# Substitutions in a minibinder against a DUF7147 protein

The target was the DUF7147 domain-containing protein from Abyssicoccus albus.

Target sequence: MTQHIIKLGEGYGDLYEIHTLIKHMPDRIQHGIILHSEHPKKNTMHTSLLIVLSPTEIGQFTPIYGSFEGIKYDPTHNSKRVREFIDIVKSNTSVNHIHEFTVKHSDNFASFSQYEHYLIGLFRNYHLLKPLDFNY

Starting binder sequence: MARRRRADERLAELLLRLRQKFNELKRRNFRGDNLEDFEDFIKDLKEFRKLAKKYKSPDFMKKVKKYYRAARKLIKKRPPPDRERLLAELR

The two are predicted to dock like this:
């Protein structure tokens, strides 16, 4: 069994699903993630927005849901969609810190699966994917 | 208020399951040997629709409509065995 990032939505509606999850299960939201990807051939950067949820069963992978829409990078967070994400997370959950990552040369990965594997490793290195801890 | 929160949590849990199952159906490049998995997805989608209607939730009803449309599109793009029955179940 292999861990995957669960992609949300398909176009402009993608962020609505992530917002719906945050609003209706705020206690399950463990982290918000802002992910910037650099495209060296296009000389542009794009932003993806992700949430990490608590797992519900022992042995379950920690769920990661992400919108990989190409939000144009804005280091000042003036993008409406990035500001809305930050606001919704902070307004609805106890999450105080939204993690921000930049991945250079993201188009050098041979597939999304390889990129996904890299991202999961990155999130584990920052201790964002804590399993359900079971104590009797 | 507590009953509304429980309904919201149930609907959000169903939404998570629907997203995971739909993504798996898309990833596997639907070859017709996934009929049981598609039936399972439709079963969850019908439950989700029923609960979203019962609790009159606009956020979740919007997702219901989107998933019904997406499911029909996937069936038409990669027709499984019994596609006519599956399309009828999505009406």

However plausible they seem, all the structures and binding effects described here were computed, not measured.

## Round 1: N23R and F60G

Together, N23R and F60G were predicted to be very harmful, and the binder could no longer be placed reliably. In the starting design, N23 on binder helix 1 hydrogen-bonded to the backbone of target K7, while F60 on helix 3 rested against target T20 and H24. Glycine removed that ring and may have loosened the helix, but either substitution could have been responsible.

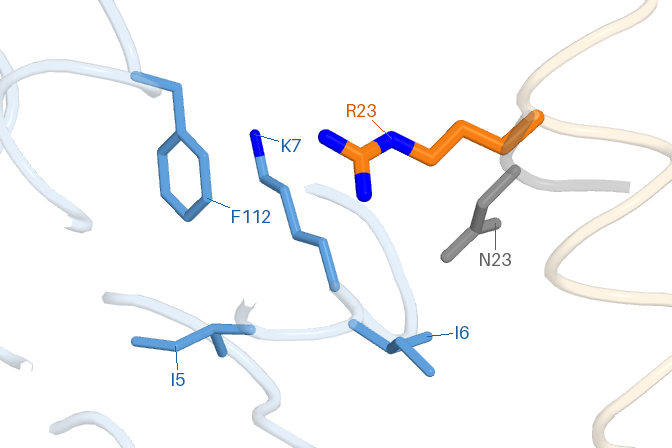
N23R near target I6 and K7, with the old side chain gray, the new one orange and target residues blue. These views use one predicted model apiece and draw its polar contacts as dashes; the text counts only contacts that most of the models share.

## Round 2: N23H

N23H alone made a far poorer predicted binder, with no dependable binding mode. Asparagine's compact amide probably suited the backbone of target K7 better than a ring did.

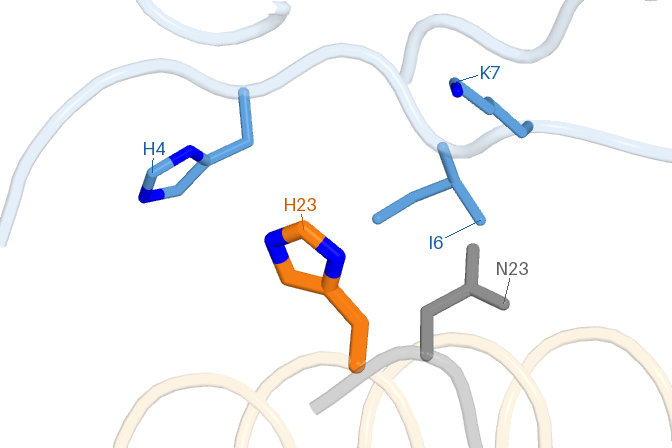
N23H beside target H4, I6 and K7.

## Round 3: L16V, R19L, K63R and Y67S

With L16V, R19L, K63R and Y67S, the modelled interface deteriorated. On helix 1, the shorter V16 no longer reached target L21 and L53, and L19 gave up the salt bridge to target E17. On helix 3, R63 preserved lysine's bridge to that glutamate, but S67 lost tyrosine's hydrogen bond to it. Both thinner packing and lost polar partners may have mattered.

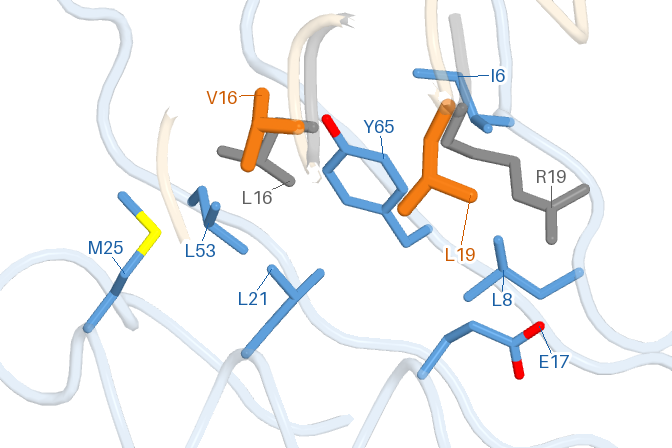
R19L and L16V among target L8, E17, L21, M25 and Y65.

## Round 4: R19D

R19D was predicted to be severely harmful, leaving no credible complex. The arginine had laid its chain against target I6 and L8 and paired its charge with target E17. Aspartate, short and negative, would be expected to repel that partner.

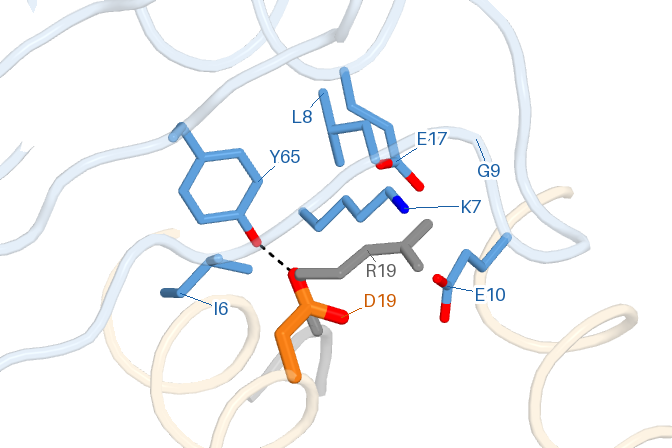
R19D near target I6, L8 and E17.

## Round 5: L16T and K62R

L16T with K62R gave a poorer predicted binder. Leucine had covered target L21, M25, L53 and Y65, whereas threonine touched only the tyrosine. On helix 3, R62 lay against target Y16 just as lysine had, so the loss at binder position 16 seemed the likelier cause.

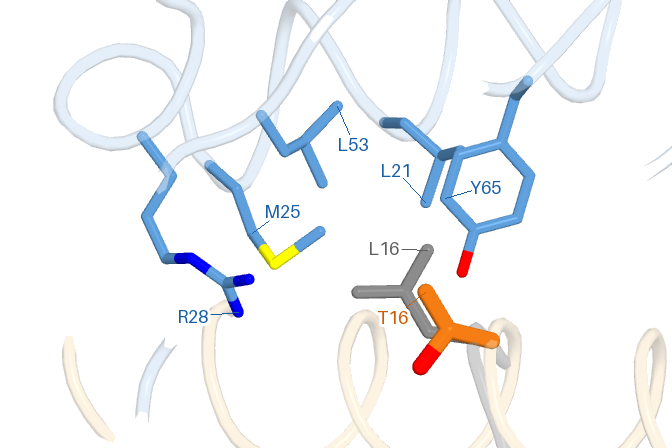
L16T facing target L21, M25, L53 and Y65.

## Round 6: R5N and Y67N

The pair R5N and Y67N was predicted to be harmful, so the starting sequence remained the working design. Position 5, early in helix 1, had no lasting target contact with either side chain. Asparagine at binder position 67 lost the hydrogen bond to target E17, probably for lack of reach, which offered the more direct explanation.

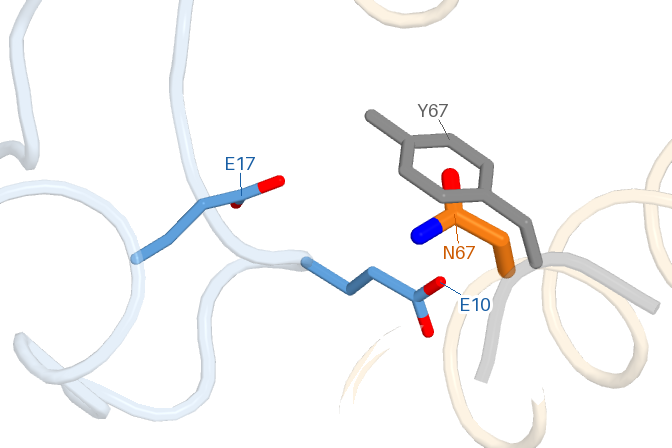
Y67N with target E10 and E17.

## Round 7: R10Q and L14I

R10Q and L14I produced a better predicted binder, and both entered the working design. Neither helix 1 position engaged the target consistently before or after, so the contacts did not explain the gain.

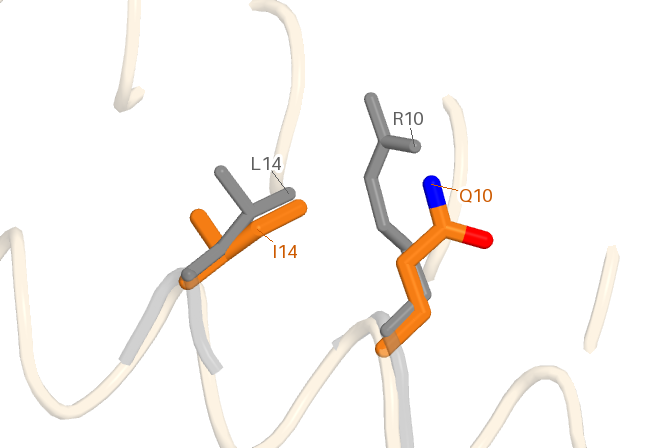
R10Q and L14I, with no target residue near enough to draw.

## Round 8: R19A

After R19A, the modelled interface deteriorated. Alanine still touched target Y65 but lost target I6, L8 and the E17 salt bridge, and the binder shifted. A new bridge from binder R27 to target E116 apparently could not make up for the long, charged side chain.

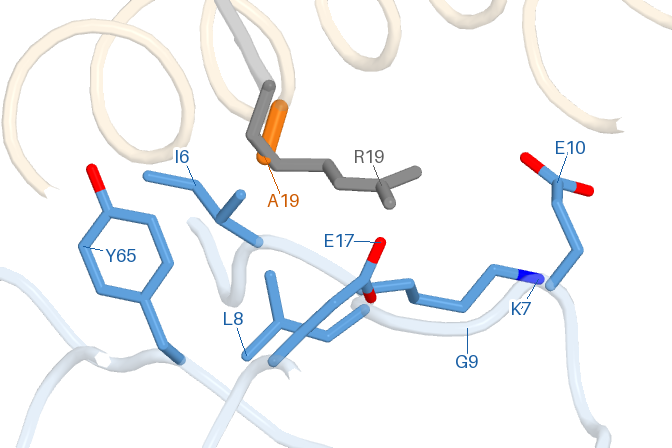
R19A near target I6, L8, E17 and Y65.

## Round 9: K63H

K63H was predicted to be very helpful and was carried forward. Histidine at this helix 3 position kept lysine's packing against target Y16 and E17, but traded the salt bridge for packing and a hydrogen bond with target T20. Binder K66 also gained a hydrogen bond to the backbone of target G13. A compact polar ring seemingly fitted better here, perhaps because binder R19 and K66 could satisfy the charge of target E17.

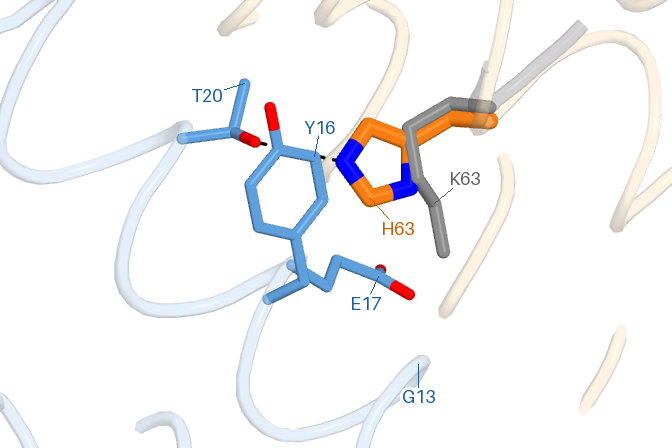
K63H among target G13, Y16, E17 and T20.

## Round 10: L16N and R19Y

Combining L16N with R19Y made a much poorer predicted binder. Binder N16 hydrogen-bonded to target Y65 but surrendered leucine's hydrophobic packing. Binder Y19 lay against target L8, E17, L21 and Y65, yet its neutral ring could not replace the salt bridges to target D14 and E17. Either loss could have contributed.

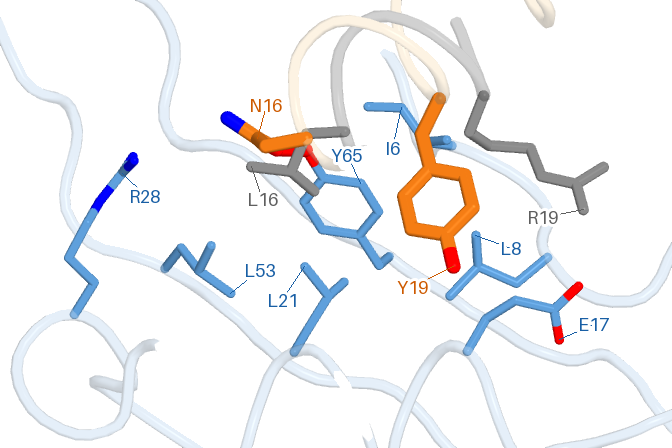
R19Y and L16N with target L8, E17, L21 and Y65.

## Round 11: N23H

N23H, now made in the updated working design, was predicted to be harmful, though less so than in round 2. This time the complex held together, with histidine leaning on target I6 and lacking the hydrogen bond to the target K7 backbone. That supported a specific role for the asparagine amide.

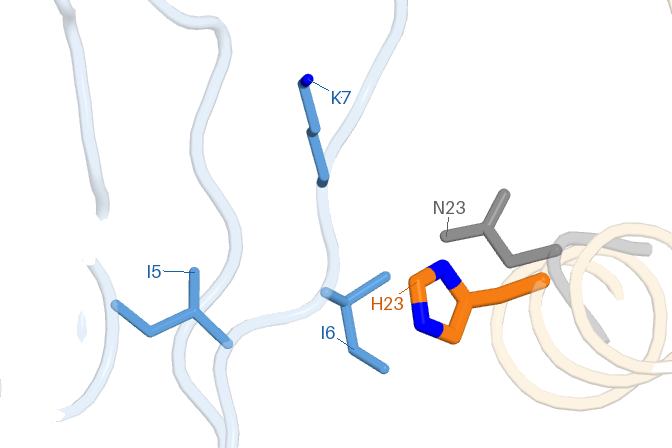
N23H alongside target I5, I6 and K7.

## Round 12: D8Q, E9Q, L15K and D59R

D8Q, E9Q, L15K and D59R together were predicted to be very harmful, and no trustworthy placement emerged. On helix 1, D8 had hydrogen-bonded to target H24, E9 had only grazed the surface, and L15 had sat against target E17, T20 and L21. On helix 3, D59 had bonded to target Y16 and H24. Burying a lysine and bringing arginine near target K23 were both plausible costs, but their effects could not be separated.

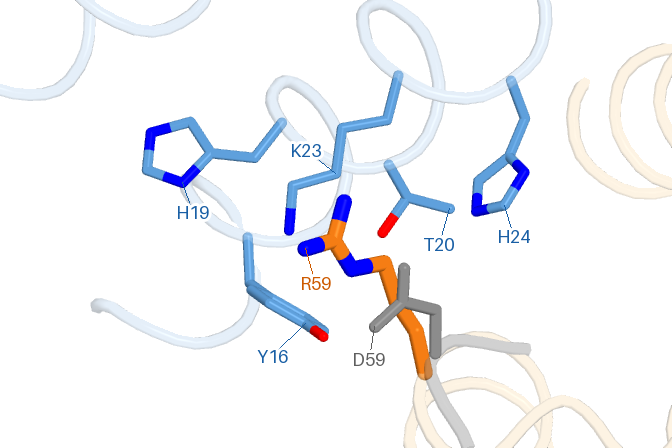
D59R near target Y16, K23 and H24, with the variant superimposed on the earlier design's pose.

## Round 13: R19L and K66Y

R19L plus K66Y yielded a poorer predicted binder. Leucine retained contact with target L8 and Y65 but lost the bridges to target D14 and E17. On helix 3, Y66 met target E10 in place of lysine's bonds to target G13 and E17. Both substitutions withdrew positive charge from an acidic patch, which added packing apparently did not offset.

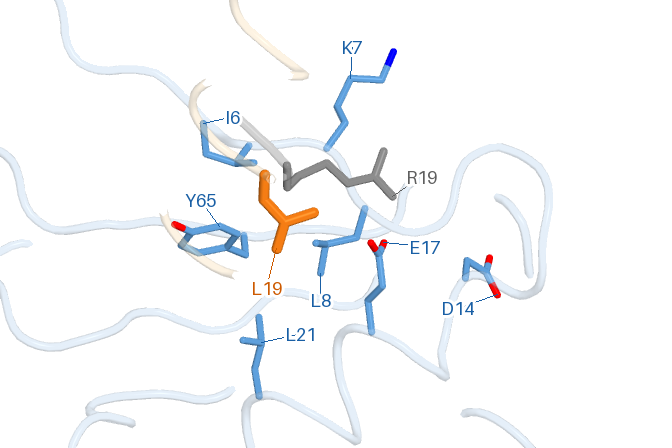
R19L near target L8, D14, E17 and Y65.

## Round 14: R19N and F60T

With R19N and F60T, the modelled interface deteriorated sharply. The binder moved, and its N19 offered target E17 a hydrogen bond instead of a salt bridge. Binder T60 bonded to target Y16 but lost phenylalanine's contact with target T20 and H24. Shrinking side chains on both helices probably unseated the binder.

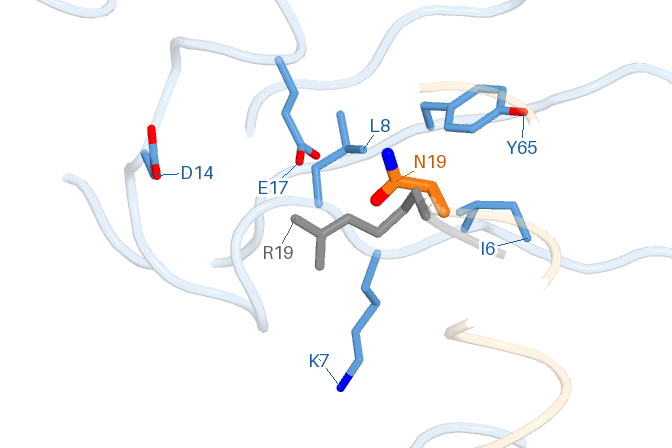
R19N beside target L8, D14 and E17.

## Round 15: E9Q and L15D

E9Q and L15D made a far poorer predicted binder whose position on the target was uncertain. Since binder E9 was peripheral, suspicion fell on L15D, which replaced a hydrophobic contact with a negative charge next to target E17.

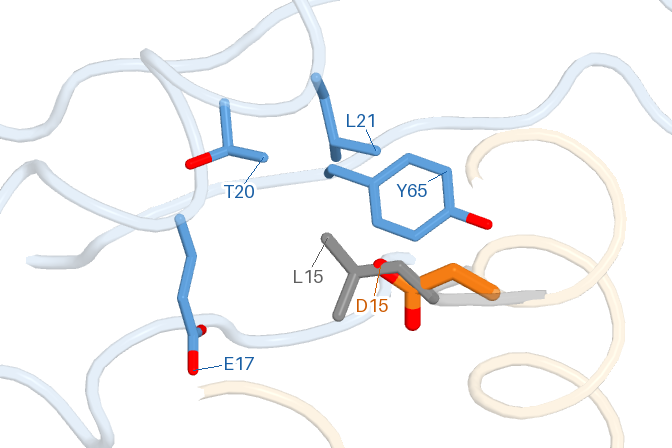
L15D with target E17, T20 and L21.

## Round 16: E9L

E9L was predicted to be harmless but brought no advantage, and it was not kept. Glutamate had merely brushed target H24 and M25, while leucine settled against the methionine. Hydrophobic contact alone seemed to add little at this edge.

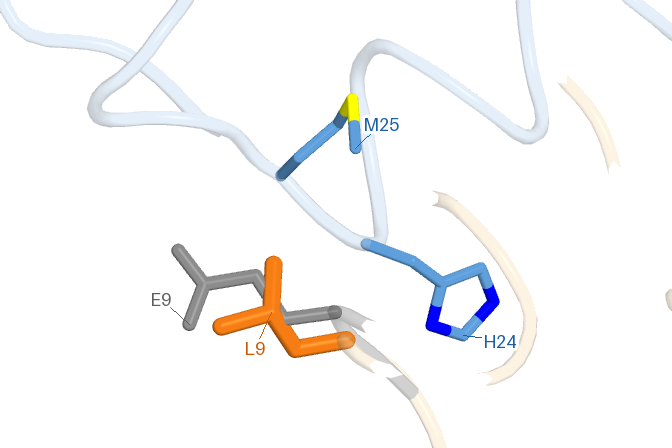
E9L next to target H24 and M25.

## Round 17: L15Y

L15Y caused the modelled interface to deteriorate. Tyrosine gained a hydrogen bond to target E17 but lost contact with target T20, and binder R19 let go of target D14 and Y65. The bulkier ring may have disturbed that arginine, one helical turn away.

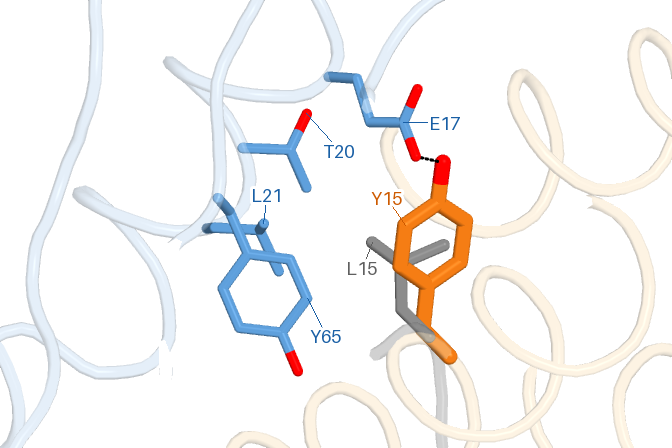
L15Y among target E17, T20, L21 and Y65.

## Round 18: E13L and R19D

E13L with R19D was predicted to be strongly harmful. Position 13 on helix 1 touched target M25 with either side chain. Binder D19, however, lost arginine's salt bridges and put its carboxylate close to target E17, consistent with the repulsion suspected in round 4.

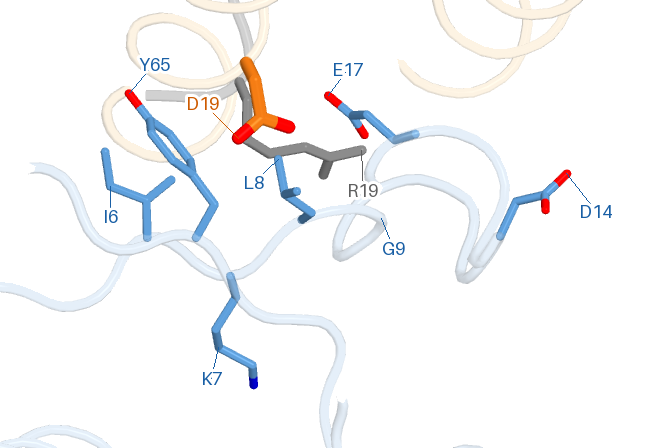
R19D facing target L8, D14 and E17.

## Round 19: E9R, L16E, D59E and K66R

With E9R, L16E, D59E and K66R, the modelled interface improved, and all four joined the working design. On helix 1, R9 lay against target M25 and paired with target D27. Binder E16 lost target L21 and L53 but kept target M25 and Y65, hydrogen-bonding to the tyrosine and forming a salt bridge with target R28. Valine, threonine and asparagine had offered no such charge in exchange for lost packing.

On helix 3, the longer E59 bridged to target K23 and hydrogen-bonded to target T20 and H24. Binder R66 paired with target D14 instead of G13 and E17. Each new side chain thus met an opposite charge, a plausible source of the gain, though none could be credited individually.

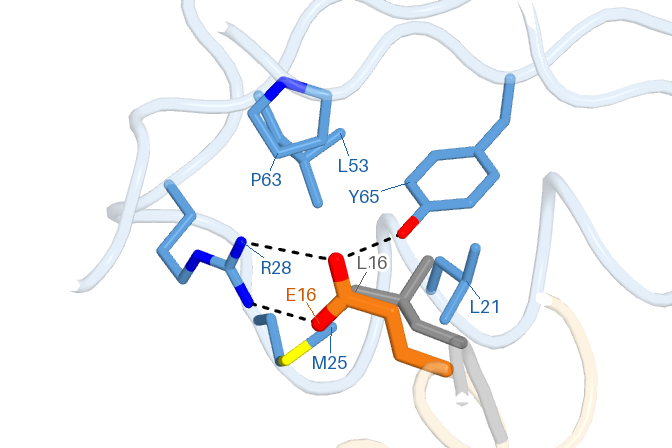
L16E among target L21, M25, R28 and Y65.

## The resulting design

The round 19 design was the best overall and a far better predicted binder than the start. It carried E9R, R10Q, L14I, L16E, D59E, K63H and K66R.

Final binder sequence: MARRRRADRQLAEILERLRQKFNELKRRNFRGDNLEDFEDFIKDLKEFRKLAKKYKSPEFMKHVKRYYRAARKLIKKRPPPDRERLLAELR

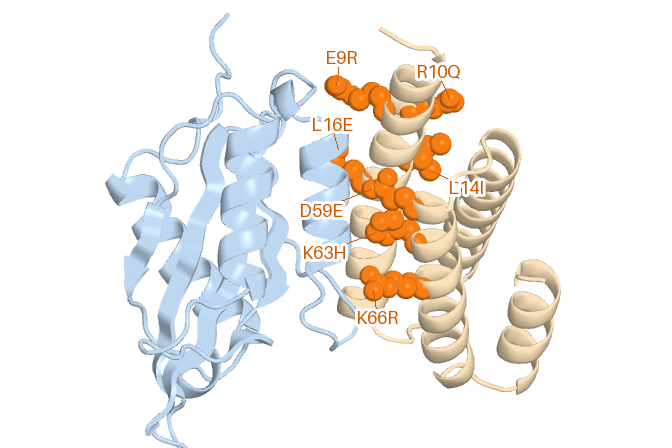
The final complex, with the target pale blue, the binder pale orange and the substituted side chains as orange spheres.

## What this target wants from a binder

On binder helix 1, the predictions favored arginine at 19, which combined packing against target I6, L8 and Y65 with a charge for target E17. They also preferred leucine at 15 and asparagine at 23, whose amide met the target backbone. Binder position 16 accommodated leucine for packing or, alongside other substitutions, glutamate paired with target R28.

On helix 3, histidine at 63, facing target Y16, E17 and T20, gave the clearest single gain. Binder F60 and Y67 appeared worth keeping, although they were changed only in combinations. Also on combined evidence, the predictions favored arginine at binder positions 9 and 66, opposite target D27 and D14, and glutamate at 59, opposite target K23.

The predictions disfavored acidic residues at binder positions 15 and 19, tyrosine at 15, histidine at 23 and every tested replacement of R19. Small neutral side chains at 16 appeared only in poorer predicted binders.